# Building a Helical Binder for the Ribonuclease P Protein Component

The most distinctive feature of this site is a phenylalanine near the beginning of the target chain. It sits on a helix, with a second phenylalanine and an isoleucine close by in the sequence, and the binder reaches it from two of its own three helices. Around that greasy center lie lysines and arginines, as might be expected of a protein that helps an RNA enzyme process transfer RNA.

The target is the ribonuclease P protein component from the Bacteroidota/Chlorobiota group: MILRGKDNFTRIFSEARPVYGKQIDMRYIFFDDPAEGFKIAFIAGKKTGKAARRNRIKRLMREAYRLNRHNLEKSVAESGVGFHGALIARRSDTSYKTVEQDIIKLLDRAAKDPILAGAGQ

The starting binder, a small three-helix protein: QNIYAKLKKLAKEFVEEYIDLFQLVIILLVEILGESVEEARKMVIEELAPMLLEKVPGFDKKEVEKVIDEILKPIMEEVYEFLEKEEEEQ

Computed backbone of the complex, before any changes:
Amino acid sequence: MILRGKDNFTRIFSEARPVYGKQIDMRYIFFDDPAEGFKIAFIAGKKTGKAARRNRIKRLMREAYRLNRHNLEKSVAESGVGFHGALIARRSDTSYKTVEQDIIKLLDRAAKDPILAGAGQ
Amino acid sequence: QNIYAKLKKLAKEFVEEYIDLFQLVIILLVEILGESVEEARKMVIEELAPMLLEKVPGFDKKEVEKVIDEILKPIMEEVYEFLEKEEEEQ
Repeated sequence: MILRGKDNFTRIFSEARPVYGKQIDMRYIFFDDPAEGFKIAFIAGKKTGKAARRNRIKRLMREAYRLNRHNLEKSVAESGVGFHGALIARRSDTSYKTVEQDIIKLLDRAAKDPILAGAGQ
Repeated sequence: QNIYAKLKKLAKEFVEEYIDLFQLVIILLVEILGESVEEARKMVIEELAPMLLEKVPGFDKKEVEKVIDEILKPIMEEVYEFLEKEEEEQ
């Protein structure tokens, strides 16, 4: 297996773009090569709760993403870039409605990232 | 054993395809959420295992986690080194 190495770590630390919600954060990075694909992860740290609670909040984020993903995925596809991102829950004691409200705003802001407008030209 | 060798090959291909995403996730867990690198590794394995299980239904979750852990081990050594240097420079 070939780790992509120090360049990739350095790039992630310098290029990952943060977007903040009330209870959920998002971080993402663009790749010039569209072969890197579109990939997104749903993260809940150990401090948000035990495994069942972490699994629940991840499920809520995945469902909210699934229902609201179209604009972001379209913008990335039209720009011809790769995209890797993560949605990060800071707590697990929240409702689906609150999760979805955050996710909608986070995905909308990512879809409007100036990089996507420049790359699509 | 042929079945185990097939599992190991599929796991390696899967980890390689997702390595950039998982490096991002590990960094976020450590730097943003304050997890130890060891806990971040465990959380990444927990996410990968169900995805690989869908391709190899004859194995249980623990067997898949063990194989993924073996594949990730040399990668994590490089991650530990990188993150230690980052902490020292801060």

Every effect described here comes from comparing how a structure prediction model rated each interface, so poses and outcomes alike are computed, not measured.

The phenylalanine is the target's F9, and its neighbors are I12 and F13. In the starting design, the binder's I27 on helix 1 and F82 on helix 3 both met F9. Elsewhere, the binder's E35 reached the target's K46, and its E47 paired with K58 and R62. Each round below changed the best design so far.

## The middle of helix 1

The first round made one mutation, L28V. The model's output was a much improved predicted binding to the target, so V28 was carried forward. L28 had packed against the target's R27 and I88. V28 kept both and added I43, while the binder's D20 gained I12. A smaller branched side chain may simply fit better here, although contacts from the binder's M43 to K46 and E78 to L3 were lost.

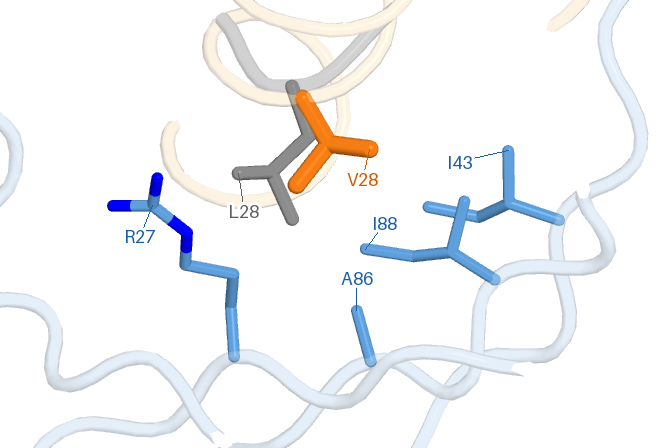
L28V in close-up, with the old side chain in gray, the new one in orange and the target's R27, I43, A86 and I88 in blue. Here and below, any dashes link polar atoms that lie close in one sampled model; only those that persist from model to model count as bonds in the text.

Four changes were then made to the binder together: E13N, V28I, E39S and E86D. The predicted outcome for binding was a steep decline, and the best design so far stayed as it was. V28 had touched R27, I43 and I88, and E39 on helix 2 had formed a salt bridge with the target's K46. E86 had only grazed F13, and E13 had no steady contact. Serine cannot carry the charge that paired with K46, which may have hurt, but the model gave no trustworthy pose for the variant and the four effects cannot be separated.

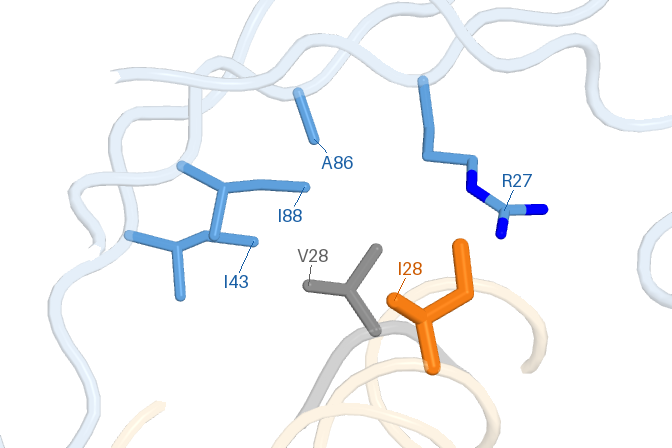
V28I laid onto the earlier design's pose, beside the target's R27, I43, A86 and I88.

With E16G, L21I, L24R and I27P applied, binding to the target was presumably much reduced, and none of the four was kept. All sit on helix 1. E16 had rested on M1, L21 had covered K39, I40, A41 and H84, L24 had met I12, H84 and G85, and I27 had packed against F9, I12 and F13. Putting a charged arginine where a leucine had met I12 is a plausible problem, though the variant's own placement was too uncertain to read and any of its companions could share the blame.

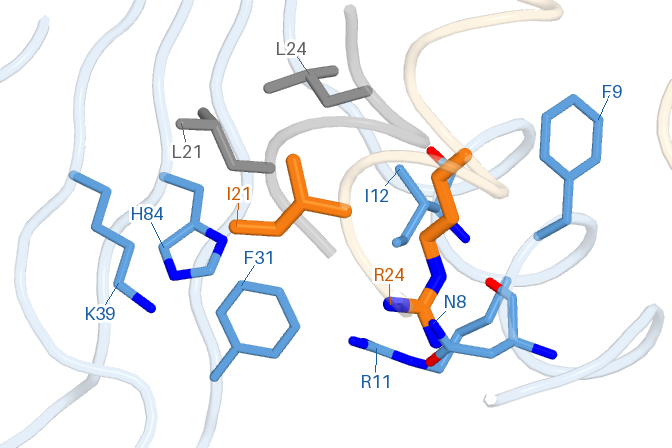
L24R and L21I laid onto the earlier design's pose, near the target's N8, F9, R11, I12, F31, K39 and H84.

After V28T, I32V and I75V, the binder was expected to show a loss in affinity relative to the best design so far, which therefore remained in place. T28 still met I43 and I88 but lost R27. V32 kept its packing on R27, while V75, on helix 3, lost the steady contact with L3 that isoleucine had made. The hydrogen bond from the binder's Q23 to N8 also disappeared. Threonine is more polar than valine, which may suit I43 and I88 less well, but the round does not isolate it.

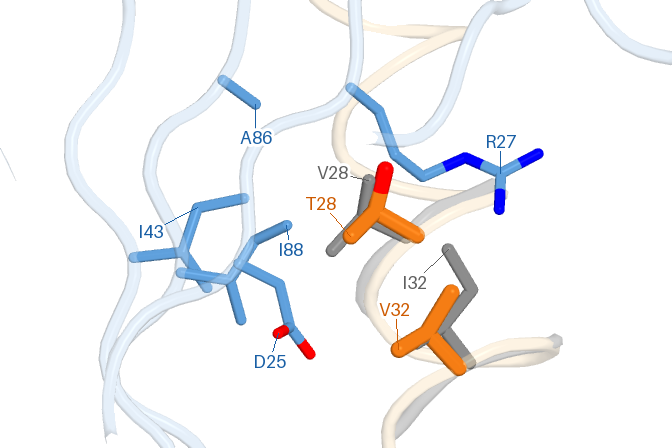
V28T and I32V in close-up, with the target's D25, R27, I43, A86 and I88.

## The charged rim and the F9 contact

The next round combined Y18R, E35Q, E47N and E86I. Relative to the best design so far, the set was predicted to weaken the association with the target severely, and it was dropped. Y18 had packed on K39, E35 had hydrogen-bonded to the backbone of K46, E47 had formed a salt bridge with K58, and E86 had grazed F13. The mutations removed three negative charges and added a positive one beside a lysine-rich surface, a likely handicap. With no dependable pose, the share of each is unknown.

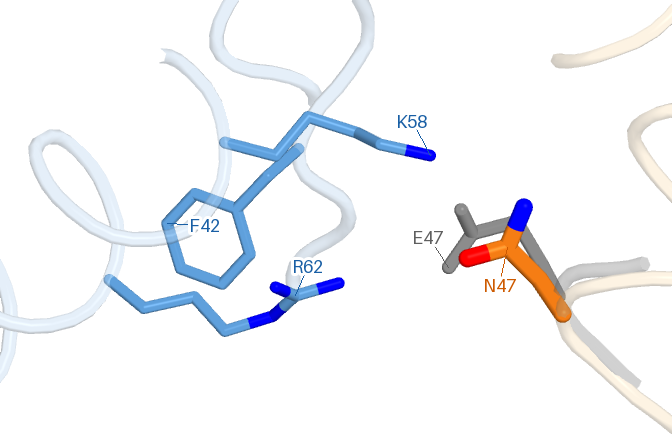
E47N laid onto the earlier design's pose, with the target's F42, K58 and R62.

F82V was tested alone on helix 3. The model's output was strongly impaired predicted binding to the target, so F82 stayed. The phenylalanine had packed on both F9 and F13, whereas V82 reached only F9. The pose also shifted, and contacts from E16 to M1, Q23 to N8 and E39 to K46 were lost. Valine is smaller and not aromatic, so it probably fills the space beside the two target phenylalanines less well.

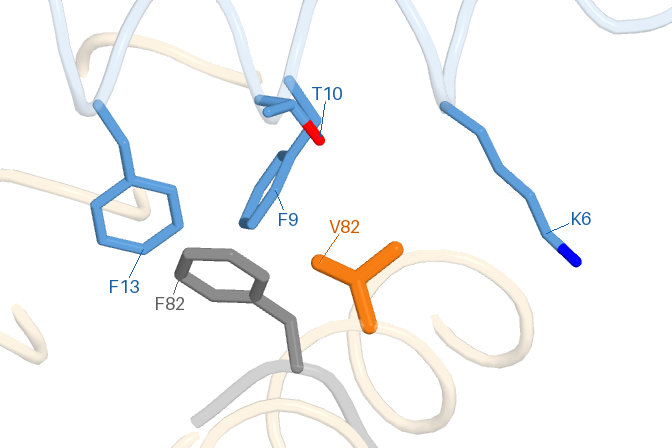
F82V in close-up, with the target's K6, F9, T10 and F13.

A three-part change followed: E17Q, L24V and F82Y. The predicted outcome was a large decline, and the earlier design was retained. E17 had used its backbone to hydrogen-bond to K39, L24 had packed on I12, H84 and G85, and F82 had covered F9 and F13. Tyrosine keeps the aromatic ring but adds a polar hydroxyl, which may be unwelcome next to F9. That is only a possibility, because the modelled pose was unreliable and three positions changed at once.

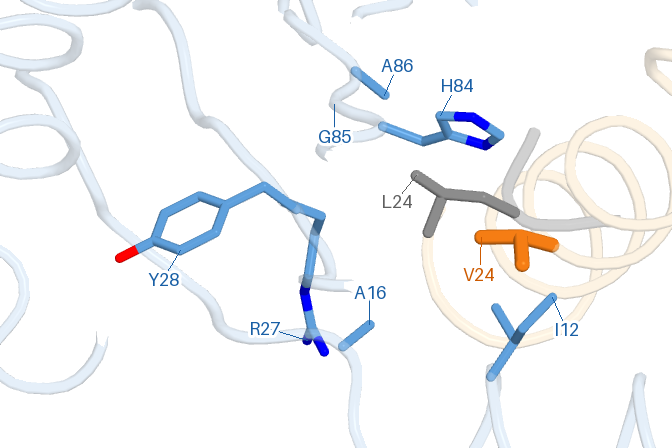
L24V laid onto the earlier design's pose, near the target's I12, A16, R27, Y28, H84, G85 and A86.

## Along helix 1 and into the loop

With E16L applied, binding to the target was presumably far weaker, and E16 was kept. In the best design so far, this glutamate on helix 1 packed against the target's M1. Leucine might look like a natural partner for methionine, so the known contact does not explain the result, and the model could not place the variant confidently enough to show what replaced it.

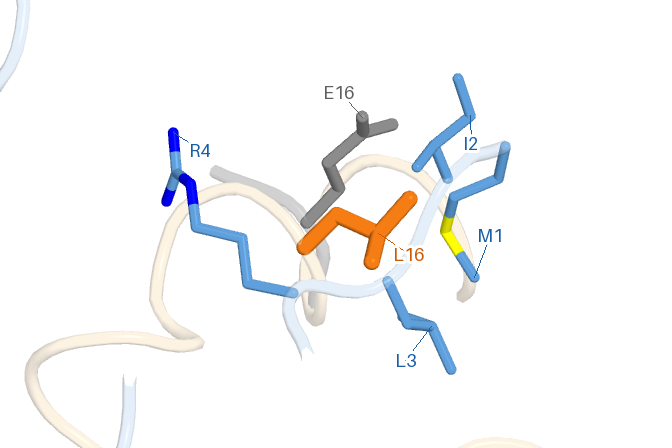
E16L laid onto the earlier design's pose, with the target's M1, I2, L3 and R4.

After E17K, E31Q, E35R and I75W, the binder was expected to show a heavy loss in affinity, so the running best was unchanged. E17 had made its backbone hydrogen bond to K39, E31 had packed on F13, E35 had held the backbone of K46, and I75 had packed on L3. Arginine at 35 would bring a positive charge toward the positive K46, a probable source of repulsion. No settled pose emerged to confirm it, and the other three mutations remain possible causes.

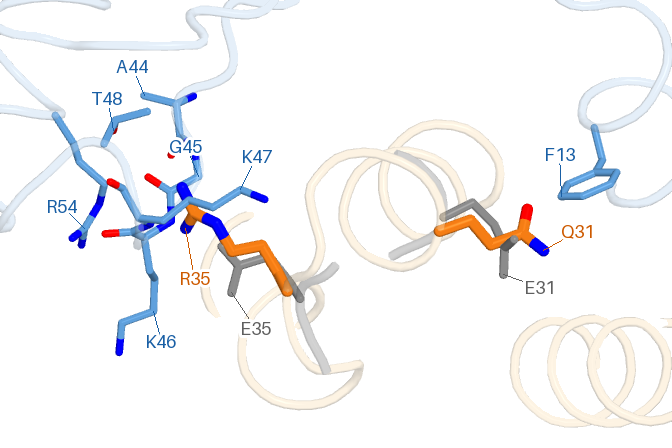
E35R and E31Q laid onto the earlier design's pose, with the target's F13, A44, G45, K46, K47, T48 and R54.

V25F was a single mutation on helix 1. Relative to the best design so far, it was predicted to weaken the association with the target greatly, and V25 was retained. The valine had packed on I43. F25 kept that contact and added A41, but the hydrogen bond from Q23 to N8 was lost. The larger ring may crowd this spot, yet the listed contacts alone do not account for so large a drop.

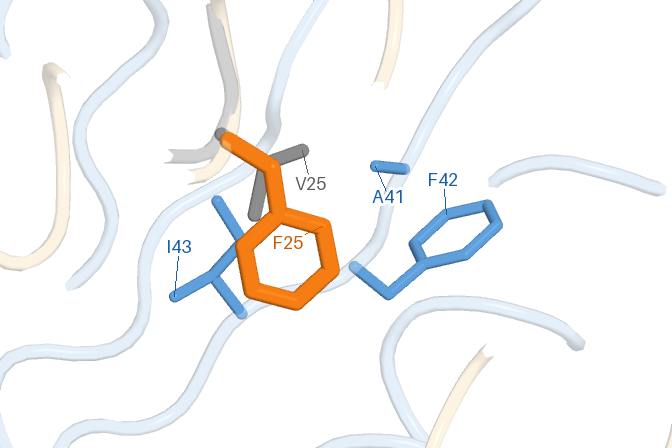
V25F in close-up, with the target's A41, F42 and I43.

E35L was also tried alone, in the loop after helix 1. The model's output was sharply impaired predicted binding to the target, and the glutamate was kept. E35 had hydrogen-bonded to the backbone of K46 and packed on the same residue. Leucine has no charge and cannot make that side-chain hydrogen bond, the likeliest reason for the drop. The variant's pose was too unsure to show where L35 went.

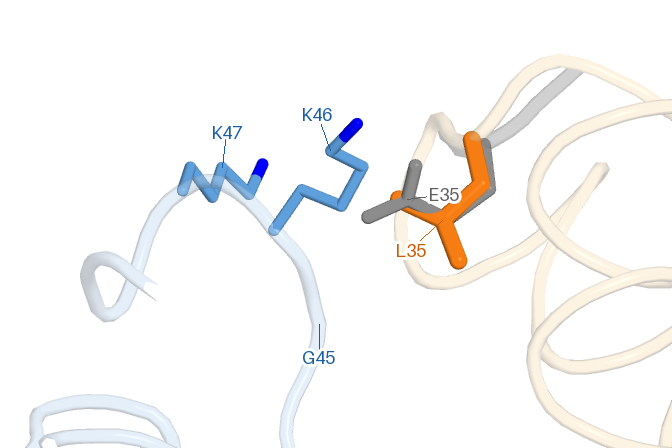
E35L laid onto the earlier design's pose, with the target's G45, K46 and K47.

Four mutations came next: V25F, E31S, E39A and I75E. The predicted outcome was again a large decline, with nothing carried forward. The residues replaced had touched I43, F13, K46 and L3 respectively, and E39 had also formed a salt bridge with K46. V25F had already done badly alone, so it probably contributed here. What the other three added cannot be told, since the new contacts were not reliably modelled.

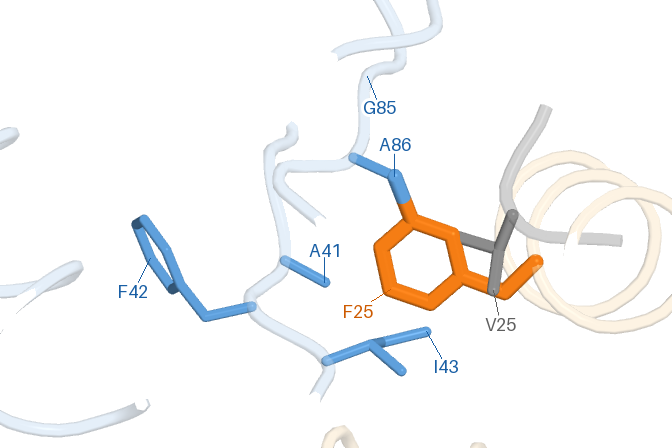
V25F from the four-mutation variant, with the target's A41, F42, I43, G85 and A86.

## The N8 side of helix 1

With D20N, Q23L, V30Y and I32V applied, binding to the target was presumably enhanced, and all four became part of the best design so far. D20 had formed a salt bridge with R4 but lay close to the negatively charged E36. N20 gave up the salt bridge, kept a hydrogen bond to N8 and gained one to E36. L23 lost the glutamine's hydrogen bond to N8 but packed on N8, F9 and I12. Y30, like V30, had no steady target contact, and V32 only brushed R27. Leucine's greasy side chain probably suits F9 and I12, though the gain belongs to the set.

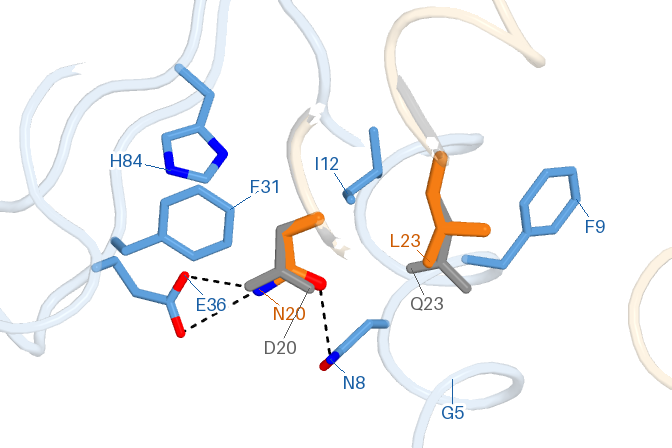
D20N and Q23L in close-up, with the target's G5, N8, F9, I12, F31, E36 and H84.

## Helix 3 beside K6 and F9

After E78M, the binder was expected to show a loss in affinity relative to the new best, so E78 was restored. This glutamate had hydrogen-bonded to the backbone of K6 and packed on that residue. M78 kept only the packing, and the neighboring L83 lost its contact with F9. Methionine cannot replace the glutamate's hydrogen bond or its charge, which probably explains at least part of the decline.

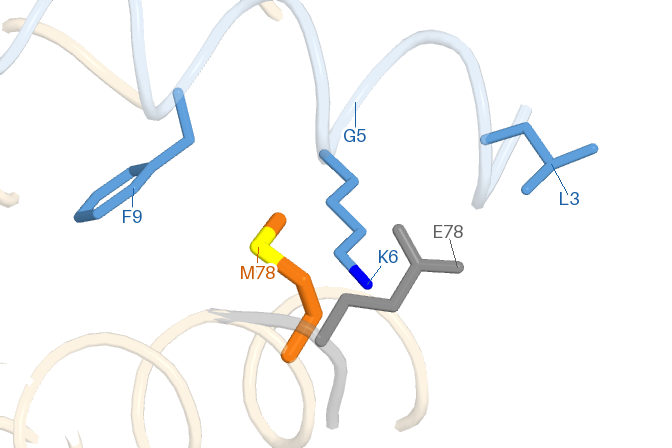
E78M in close-up, with the target's L3, G5, K6 and F9.

L83V tested that neighboring position directly. Relative to the best design so far, it was predicted to weaken the association with the target, and L83 stayed. The leucine had packed on F9, while V83 scarcely reached it. The shorter side chain probably covers less of the phenylalanine.

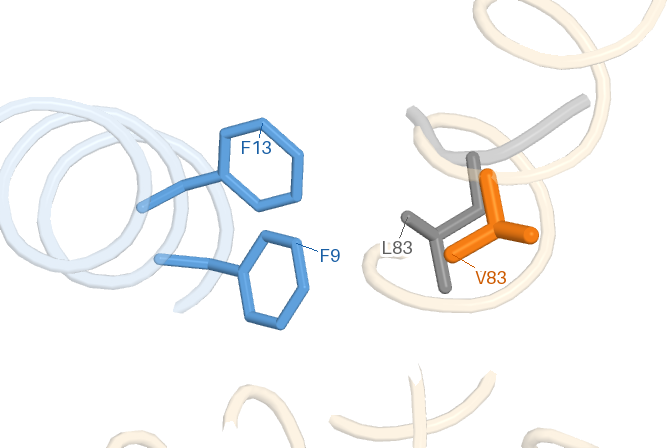
L83V in close-up, with the target's F9 and F13.

The next set was L33Y, E35Q, E47F and F82Y. The model's output was impaired predicted binding to the target, and the previous design was kept. The binder adopted a different pose. Y33 left I88 for N8, I12 and F31, with a hydrogen bond to R11. Q35 lost K46 and just grazed G5, F47 traded its salt bridges with K58 and R62 for packing on F9 and F13, and Y82 moved from F9, T10 and F13 to A41. New contacts did not make up for the old ones, and losing negative charge at 35 and 47 may be part of the reason.

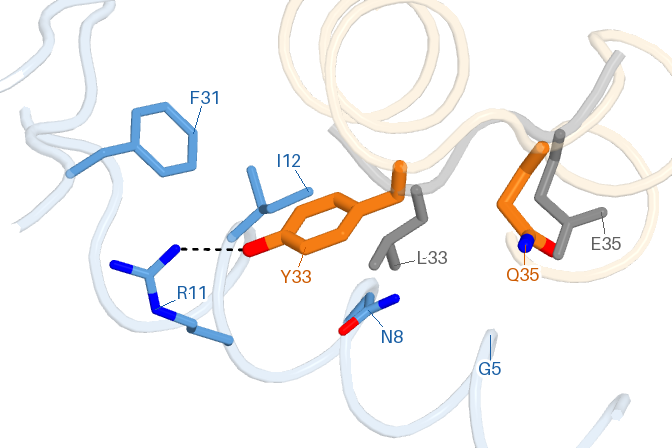
L33Y and E35Q, with the old binder laid onto the new pose, near the target's G5, N8, R11, I12 and F31.

## The K39 edge

Another change to the binder joined Y18N, I26V and V44A. The predicted outcome for binding was an improvement, and the three were carried forward. Y18 had packed on K39, whereas N18 formed a hydrogen bond to it. V26 still only skimmed F9, and position 44 had no steady target contact before or after. Elsewhere, E78 gained a hydrogen bond to the backbone of G5, and F82 gained packing on K6. A small polar side chain may suit the lysine, but the round does not show which mutation mattered most.

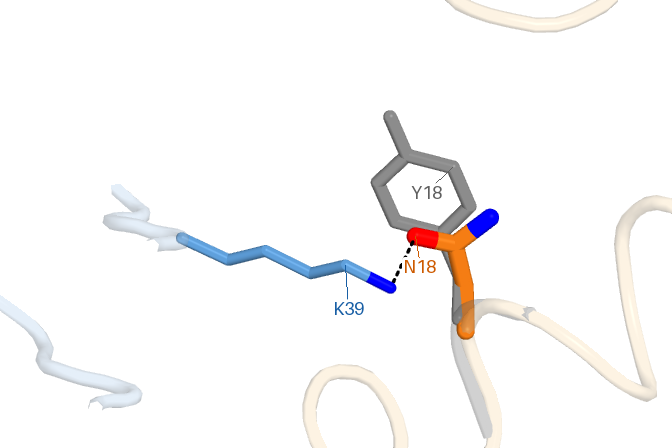
Y18N in close-up, with the target's K39.

This was the best design overall, predicted to bind far better than the start. It carries Y18N, D20N, Q23L, I26V, L28V, V30Y, I32V and V44A.

The final binder: QNIYAKLKKLAKEFVEENINLFLLVVIVLYEVLGESVEEARKMAIEELAPMLLEKVPGFDKKEVEKVIDEILKPIMEEVYEFLEKEEEEQ

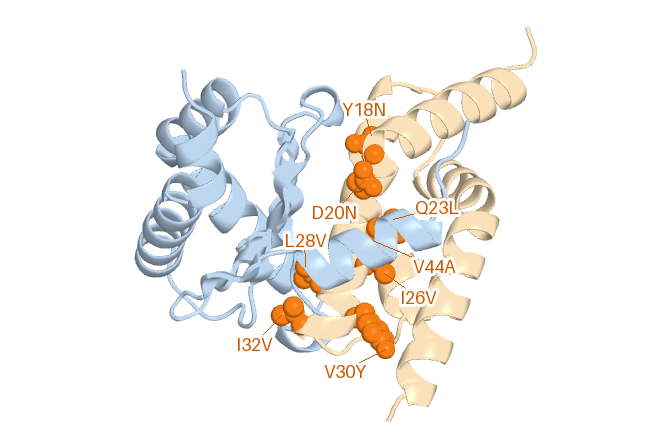
The whole final complex, with the target in pale blue, the binder in pale orange and the side chains that differ from the start as orange spheres.

## What this target wants from a binder

The predictions favor a greasy surface around the target's F9, I12 and F13. In the final design, L23, L24 and I27 on helix 1 supply it together with V79, F82 and L83 on helix 3. The single mutations make the clearest case for phenylalanine at 82 and leucine at 83, since valine was predicted to be worse at both. Tyrosine at 82 appeared only in losing combinations, so its own effect is open.

Farther along helix 1, valine is favored at 28, where it improved on leucine, and at 25, where phenylalanine did badly alone. These side chains meet I43, and V28 also meets R27 and I88. Isoleucine and threonine at 28 were tried only alongside other mutations, so the case against them is weaker.

Near the target's lysines and arginines, the predictions favor keeping the binder's glutamates. E35 by K46 and E78 by G5 and K6 have support from single mutations. E39 by K46 and E47 by K58 and R62 make sensible charge pairs, but their replacements were never tested alone. E16 also seems worth keeping, for reasons the contacts do not reveal.

Negative charge is not needed everywhere. Asparagine at 20, near N8 and E36, and at 18, beside K39, both arrived in improved sets. The main things to avoid are a greasy side chain at 35, extra bulk at 25 and smaller side chains at 82 or 83. Positive charge facing the lysines also looks risky, though it was tried only in combination.